Design review of a nanobody against a tetratricopeptide repeat protein

An arginine stands out on one helix of the target, beside a leucine and a turn away from a proline, placing positive charge next to a nonpolar patch. The target was a tetratricopeptide repeat protein from Candidatus Microthrix sp., possibly a single domain of it, and the binder was a 120-residue nanobody.

Target sequence: TPDAVRAHSVSLNKIGDVYRAQGDWTQAEAAYQSSLNIRERLAEQLGTPEALRDHSISLNKLSELQDLVEPGS

Starting nanobody: EVQLVESGGGLVQAGGSLRLSCAASGFSIINSFPTWYRQAPGKEREWVAAIDIVGTTYYADSVKGRFTISRDNSKNTVYLQMNSLKPEDTAVYYCNVDDLRYGDYPPEYWGQGTQVTVSS

A model of the two together, with the target as the first chain:
């Protein structure tokens, strides 16, 4: 169901947060990318503001991670 | 302290245009999810438009082709350009901005609302 699929994407973001806290940028990126892929599909399927917001959250996680890996460069 | 200051509402004839602004202070809108909602008297609040952090825009069917959401990150401001206004667009318009730095449970920031009245 869409709720179960969303819950999976939330878990992936939490996993990414753990890897980021450990300094494992590669695994953090992989987890956040997986969450983003799920949310992209949900946004297309549902079109609700909540799904669109969730999509942006995952985009932001990747953006913030990129700043940690390559700050200013 | 976080503030959202809305402006640009008013009274306009049907077919006219208005541009709403939502100026943010106390945080940067770069890592945010800005949304416009509206609420007409006696009706539930309805979503109008959103813009994501990469600039993709989304609209409710009722405003598609007439309204444009945009943002200017350098001015920390979100806009809603409303064209071809109809009496049914009459409502209080609210700027809602979610701060995405807080992950899946972002704090919500809301403006106080700006009245748009479209006369026939």
């Amino acid at each position: 169901t869409p709720d179960a699929v969303r819950a999976h994407s939330v878990s992936l973001n939490k996993i990414g947060d753990v890897y980021r806290a450990q300094g494992d940028w590669t695994q953090a990126e992989a987890a956040y990318q997986s969450s983003l892929n799920i949310r992209e599909r949900l946004a297309e399927q549902l079109g609700t503001p909540e799904a669109l917001r969730d999509h942006s959250i995952s985009l932001n996680k990747l953006s913030e991670l990129q700043d940690l890996v390559e700050p200013g460069s | 302290e976080v503030q959202l200051v809305e402006s640009g509402g008013g009274l306009v004839q049907a077919g006219g245009s208005l541009r709403l602004s939502c100026a943010a202070s106390g945080f940067s809108i770069i890592n945010s999810f800005p949304t416009w909602y509206r609420q007409a008297p006696g009706k539930e609040r309805e979503w109008v438009a959103a813009i994501d952090i990469v600039g993709t825009t989304y609209y409710a069917d009722s405003v598609k082709g007439r309204f444009t959401i945009s943002r200017d990150n350098s001015k920390n401001t979100v806009y809603l350009q409303m064209n071809s206004l109809k009496p049914e667009d009459t409502a209080v318009y609210y700027c809602n901005v979610d701060d995405l730095r807080y992950g899946d449970y972002p704090p919500e920031y809301w403006g106080q609302g700006t009245q748009v009245t479209v006369s026939s």

Numbering is sequential along each chain and follows no antibody scheme. Initially, binder Phe33 and Asp98 met that arginine, target Arg53, while binder Trp47 and Tyr58 lay against target Leu52. Binder Asn31, Ile53 and Leu100 gathered around target Asn60, and binder Asp104 reached target Val10, Asn13 and Arg39. All structures and binding outcomes here came from computation, not from experiment.

Mutant 1. The starting design received I53L, V54D, Y58H and Y102G. Binder Ile53 had touched target Leu59 and Asn60, Val54 had grazed target Leu59, Tyr58 had met target Leu52, and Tyr102 had lacked a steady partner. The result was predicted to bind about as tightly as the start, which remained the current lead. Those contacts persisted, and binder Asp52 and Leu53 gained hydrogen bonds to target Ser56. Small gains and costs may have cancelled.

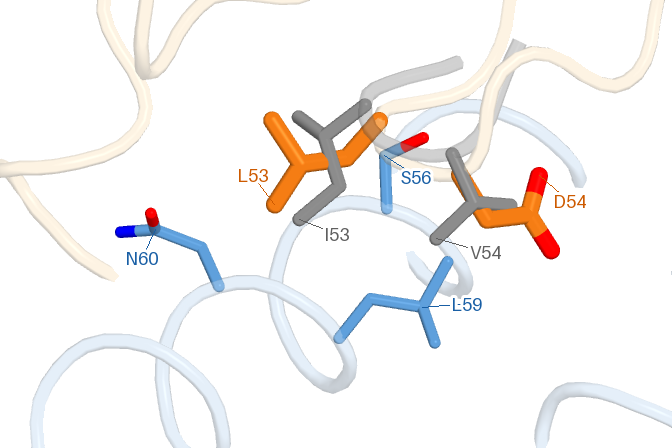
I53L and V54D near target Ser56, Leu59 and Asn60, with old side chains gray, new ones orange and target residues blue. In every panel, a dashed line is a polar contact in that particular model; some don't hold up in repeat predictions, and the text doesn't count them.

Mutant 2. N31R, D52G, V54F and P106V came together. Binder Asn31 had hydrogen-bonded to target Asn60, whereas the other three had only brushed the target. Given these mutations, the nanobody was expected to bind far better, and it became the current lead. Binder Arg31 kept that bond, added another to target Ser63 and formed a salt bridge with target Asp67, while binder Phe54 settled against target Leu59. Longer polar reach and more nonpolar contact plausibly helped, though no mutation was isolated.

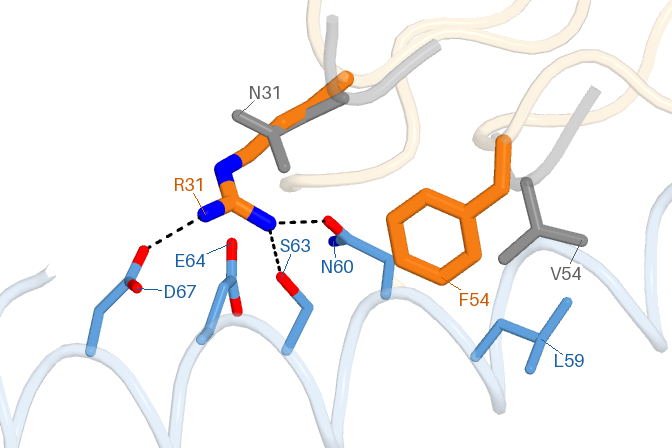
N31R and V54F with target Leu59, Asn60, Ser63, Glu64 and Asp67.

Mutant 3. F33K and Y58R replaced two binder aromatics resting on target Leu52, the first also touching target Arg53. Against the current lead, this mutant lost heavily on predicted affinity and could not be placed reliably on the target. Positive charges probably suited neither the leucine nor its arginine neighbor.

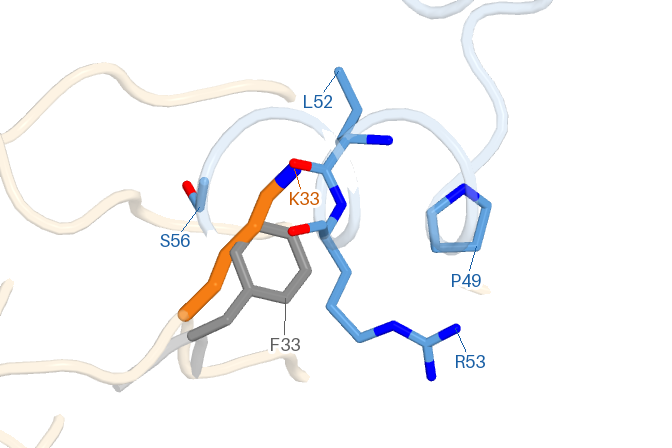
F33K overlaid on the earlier design's pose, with target Pro49, Leu52, Arg53 and Ser56.

Mutant 4. Y58H and P107V were evaluated next. Binder Tyr58 had leaned on target Leu52, and binder Pro107 had made no lasting contact. The resulting nanobody was a tighter predicted binder and became the current lead. Binder His58 still met target Leu52 and Val107 stayed uninvolved, while target Arg53 gained contact with binder Val106 but lost its salt bridge to binder Asp98. These contacts did not readily explain the gain.

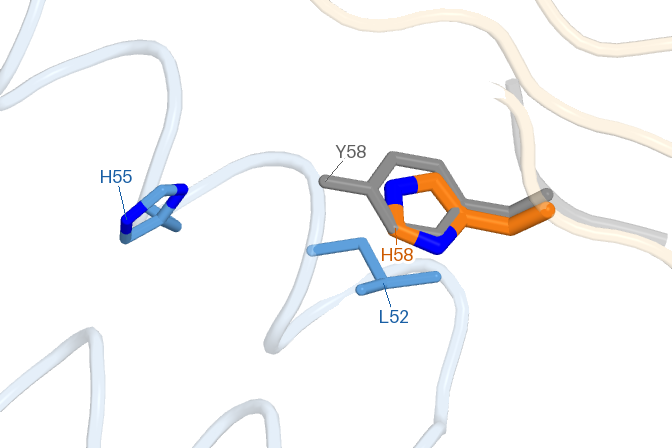
Y58H beside target Leu52 and His55.

Mutant 5. H58I alone replaced the binder histidine lying on target Leu52. With isoleucine there, the nanobody was expected to bind better, and the mutation was carried forward. Binder Ile58 covered target Thr48, Pro49 and Leu52. Binder Phe33 and Thr56 gained contacts on the same patch, and binder Asp98 regained its salt bridge. A branched hydrocarbon apparently fitted this surface better than a polar ring.

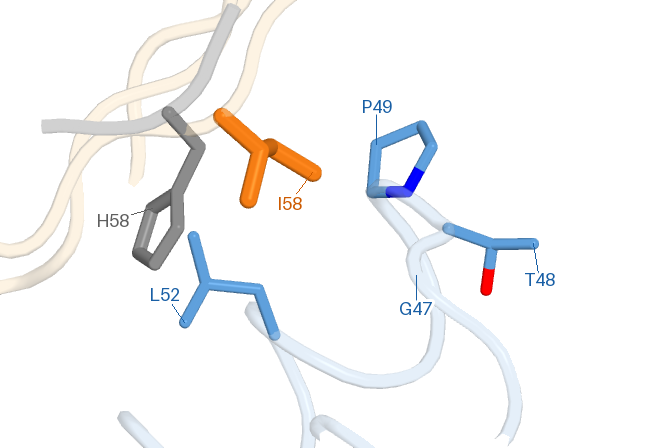
H58I with target Gly47, Thr48, Pro49 and Leu52.

Mutant 6. F33G, F54P, I58S and L100F were combined. Binder Phe33 and Ile58 had shared target Pro49 and Leu52, Phe54 had covered target Leu59, and Leu100 had engaged target Ser56, Ile57 and Asn60. Against the current lead, the mutant lost badly on computed affinity, and no dependable binding geometry emerged. Removing so much nonpolar surface was a likely cause.

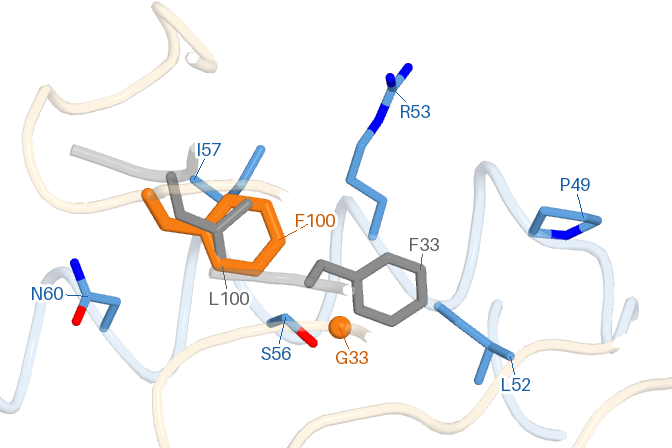
L100F and F33G with target Pro49, Leu52, Arg53, Ser56, Ile57 and Asn60.

Mutant 7. This mutant carried F33S, F54S, D98Q and G103Y. Binder Phe33 and Phe54 had covered target Leu52 and Leu59 respectively, Asp98 had paired with target Arg53, and Gly103 had skimmed target Ile57 and Lys61. It was modelled as a far looser binder than the current lead, and its placement was uncertain. Two serines probably could not replace the aromatic packing, although the other mutations may have contributed.

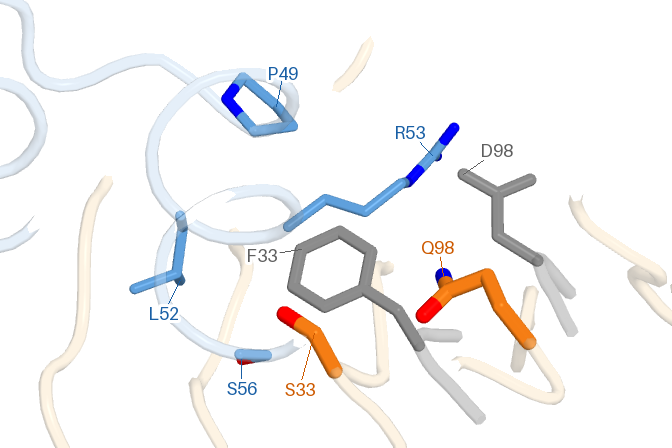
F33S and D98Q near target Pro49, Leu52, Arg53 and Ser56.

Mutant 8. F54L and G103R changed the binder's ring on target Leu59 and its glycine near target Ile57 and Lys61. Given both, the nanobody was expected to bind far worse. Binder Leu54 kept the leucine contact, but Arg103 sat near positively charged target Arg20 and Lys61, and binder Asp104 lost its bonds to target Asn13 and Arg39. Repulsion and a displaced loop may have outweighed a new backbone hydrogen bond to target Lys61.

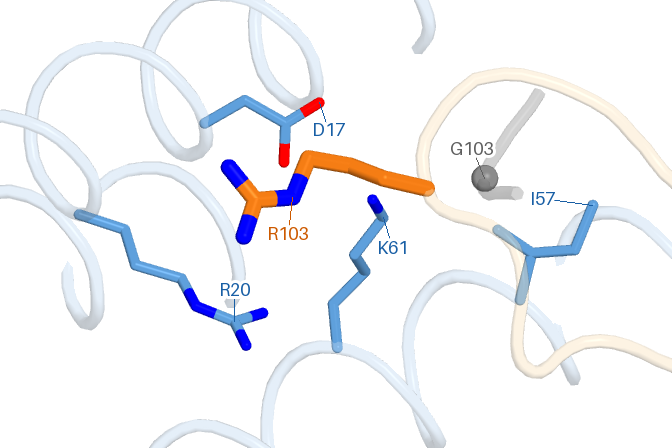
G103R among target Asp17, Arg20, Ile57 and Lys61.

Mutant 9. G103I alone put an uncharged side chain on the binder glycine that had skimmed target Ile57 and Lys61. Against the current lead, it lost by a wide margin on predicted affinity. Binder Ile103 hardly reached the target, and Asp104 again lost its bonds to target Asn13 and Arg39. Charge was therefore unnecessary for the loss, suggesting that the loop needed glycine's small size or backbone freedom.

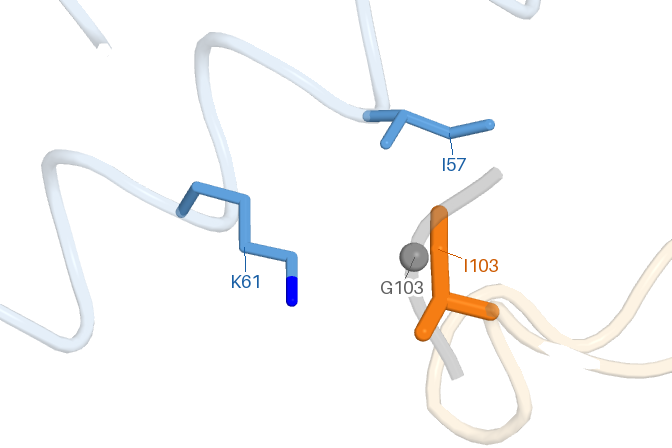
G103I beside target Ile57 and Lys61.

Mutant 10. I53Y and I58V were evaluated together. Binder Ile53 had contacted target Ser56, Leu59 and Asn60, and Ile58 had covered target Thr48, Pro49 and Leu52. The result was a looser predicted binder than the current lead. Binder Tyr53 added hydrogen bonds to target Asn60 and Ser63, and Val58 held its patch, but binder Val106 left target Arg53. The contacts gave no clear explanation; perhaps the new bonds did not repay the cost of displacing water.

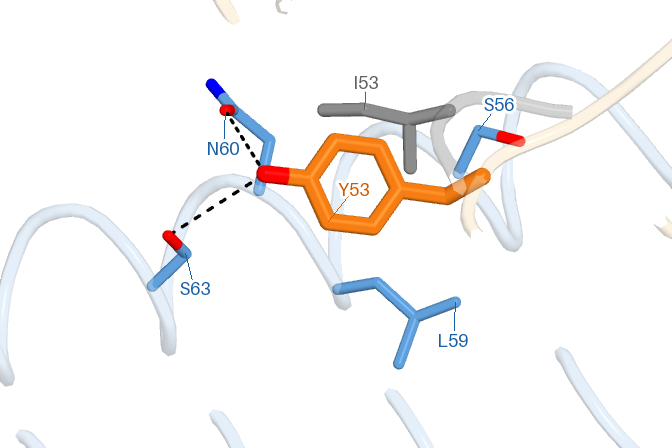
I53Y with target Ser56, Leu59, Asn60 and Ser63.

Mutant 11. D98A and V106P altered two binder residues touching target Arg53, the aspartate also through a salt bridge. With this pair, the nanobody was expected to bind better, and it became the current lead. Binder Ala98 scarcely reached the arginine, but binder Glu108 took over the salt bridge. The restored Pro106 lay against target Arg53 and Ile57, and binder Leu100 regained packing against target Asn60. Proline may have steadied the loop, though neither mutation was tested alone.

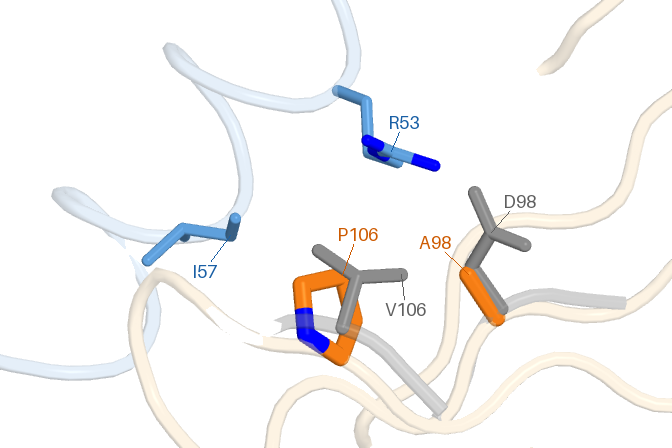
V106P and D98A beside target Arg53 and Ile57.

Mutant 12. I53D, F54V, I58V and L100I came next. Binder Ile53, Phe54 and Leu100 had together covered target Ser56, Ile57, Leu59 and Asn60, with binder Ile58 over target Pro49. Against the current lead, the mutant lost heavily on modelled affinity. Binder Asp53 and Val54 largely disengaged, Ile100 lost target Asn60, and binder Arg31 lost its hydrogen bonds. Reduced nonpolar packing probably loosened the neighboring polar contacts too.

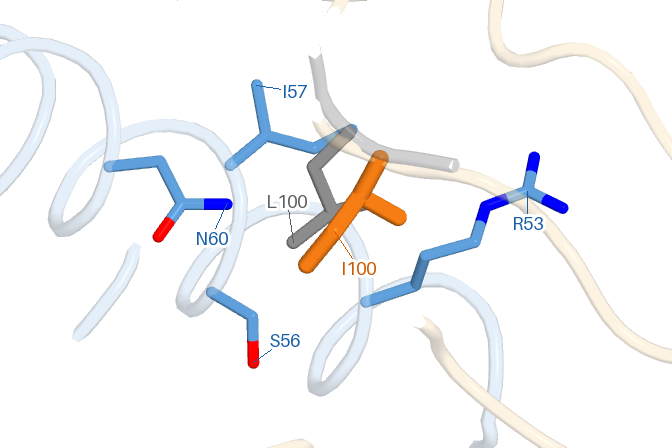
L100I with target Arg53, Ser56, Ile57 and Asn60.

Mutant 13. A98G was paired with L100Y. Binder Ala98 had grazed target Arg53, while Leu100 had nestled among target Ser56, Ile57 and Asn60. The resulting nanobody was computed to bind far more loosely than the current lead, with no trustworthy bound arrangement. Tyrosine may have been too large, or glycine may have slackened the loop.

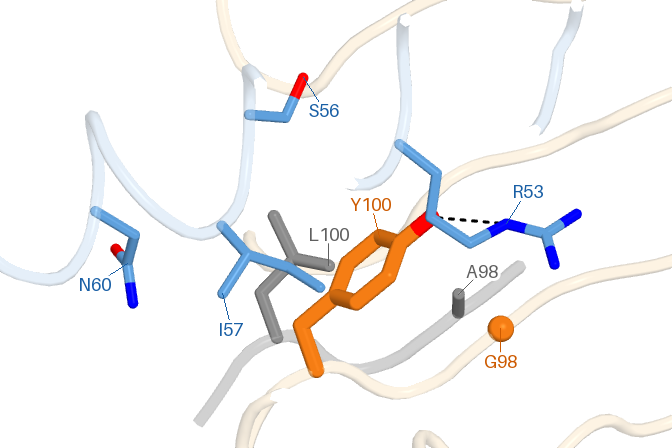
L100Y and A98G near target Arg53, Ser56, Ile57 and Asn60.

Mutant 14. T56A, I58L, A98E and G103S were combined. Binder Thr56 and Ile58 had shared target Leu52, while binder Ala98 and Gly103 had made only glancing contacts. Given these mutations, the nanobody was expected to bind far worse. Binder Glu98 paired with target Arg53 and Ser103 hydrogen-bonded to target Lys61, but coverage of target Leu52 thinned, and binder Asp104 lost target Val10 and Asn13. Those losses apparently outweighed the new polar contacts.

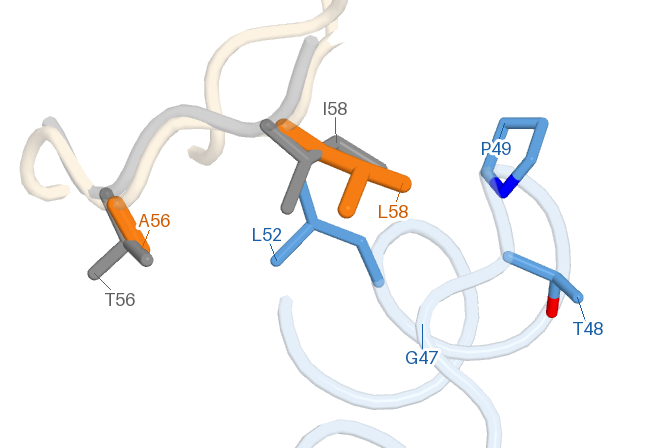
I58L and T56A with target Gly47, Thr48, Pro49 and Leu52.

Mutant 15. G103W alone placed the largest side chain where the binder had brushed target Ile57 and Lys61. Against the current lead, it lost greatly on predicted affinity. Binder Trp103 touched target Asn13, Asp17, Tyr32 and Lys61, while binder Leu100 lost packing against target Asn60. Binder Asp104 kept its bonds this time, so the contacts explained little; strain from replacing glycine remained plausible.

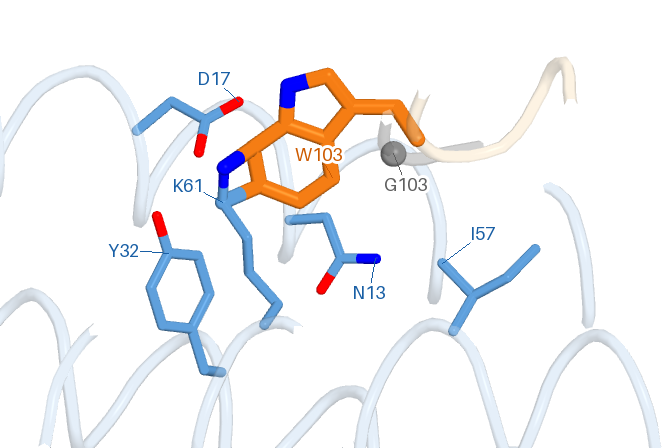
G103W among target Asn13, Asp17, Tyr32, Ile57 and Lys61.

Mutant 16. F33Y, I58V, L100T and P106K were evaluated together. Binder Phe33 and Ile58 had covered target Pro49 and Leu52, and binder Leu100 and Pro106 had shared target Ile57. The result was a far looser predicted binder than the current lead and found no convincing orientation. Added polarity at packing positions, including a lysine near target Arg53, was a likely cause.

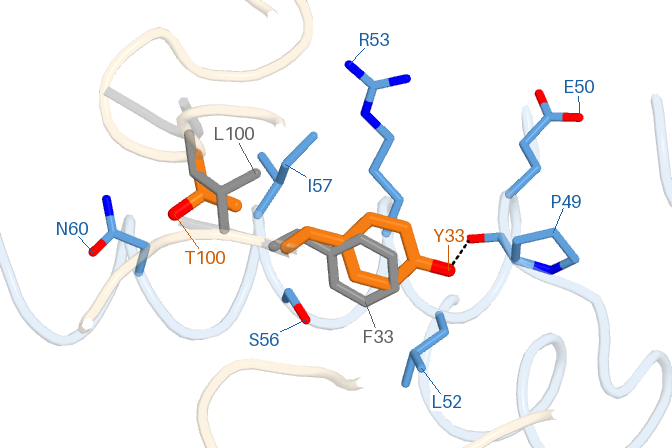
F33Y and L100T with target Pro49, Leu52, Arg53, Ser56, Ile57 and Asn60.

Mutant 11 was the best design overall, with a confidently modelled interface and far better predicted binding than the start. Its net mutations were N31R, D52G, V54F, Y58I, D98A and P107V.

Final nanobody: EVQLVESGGGLVQAGGSLRLSCAASGFSIIRSFPTWYRQAPGKEREWVAAIGIFGTTIYADSVKGRFTISRDNSKNTVYLQMNSLKPEDTAVYYCNVADLRYGDYPVEYWGQGTQVTVSS

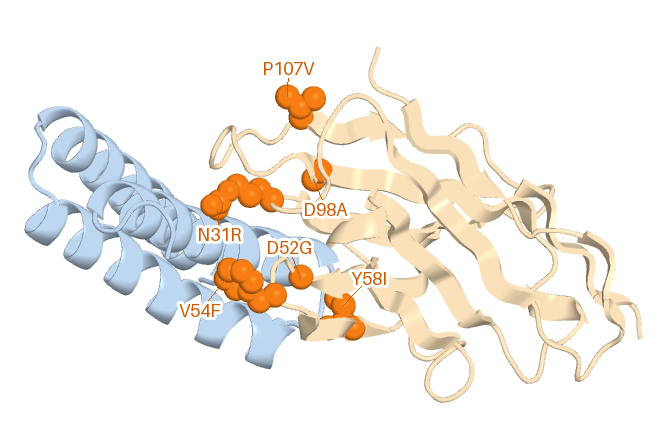
The final complex, with the target pale blue, the binder pale orange and side chains differing from the start as orange spheres.

The predictions favored nonpolar coverage along the target helix: binder Phe33 and Ile58 over target Pro49 and Leu52, binder Ile53 and Phe54 over target Leu59, and binder Leu100 and Pro106 over target Ile57. Of these, only Ile58 was supported by a single mutation. Charged side chains completed the interface, with binder Arg31 reaching target Asn60, Ser63 and Asp67, binder Asp104 holding target Asn13 and Arg39, and binder Glu108 pairing with target Arg53.

The predictions also favored keeping glycine at binder position 103, since every mutant that replaced it fared far worse. They disfavored combinations that replaced binder Phe33 or Leu100, or that put positive charge near the target's basic residues. Extra hydrogen bonds or contacts did not by themselves signal better predicted binding.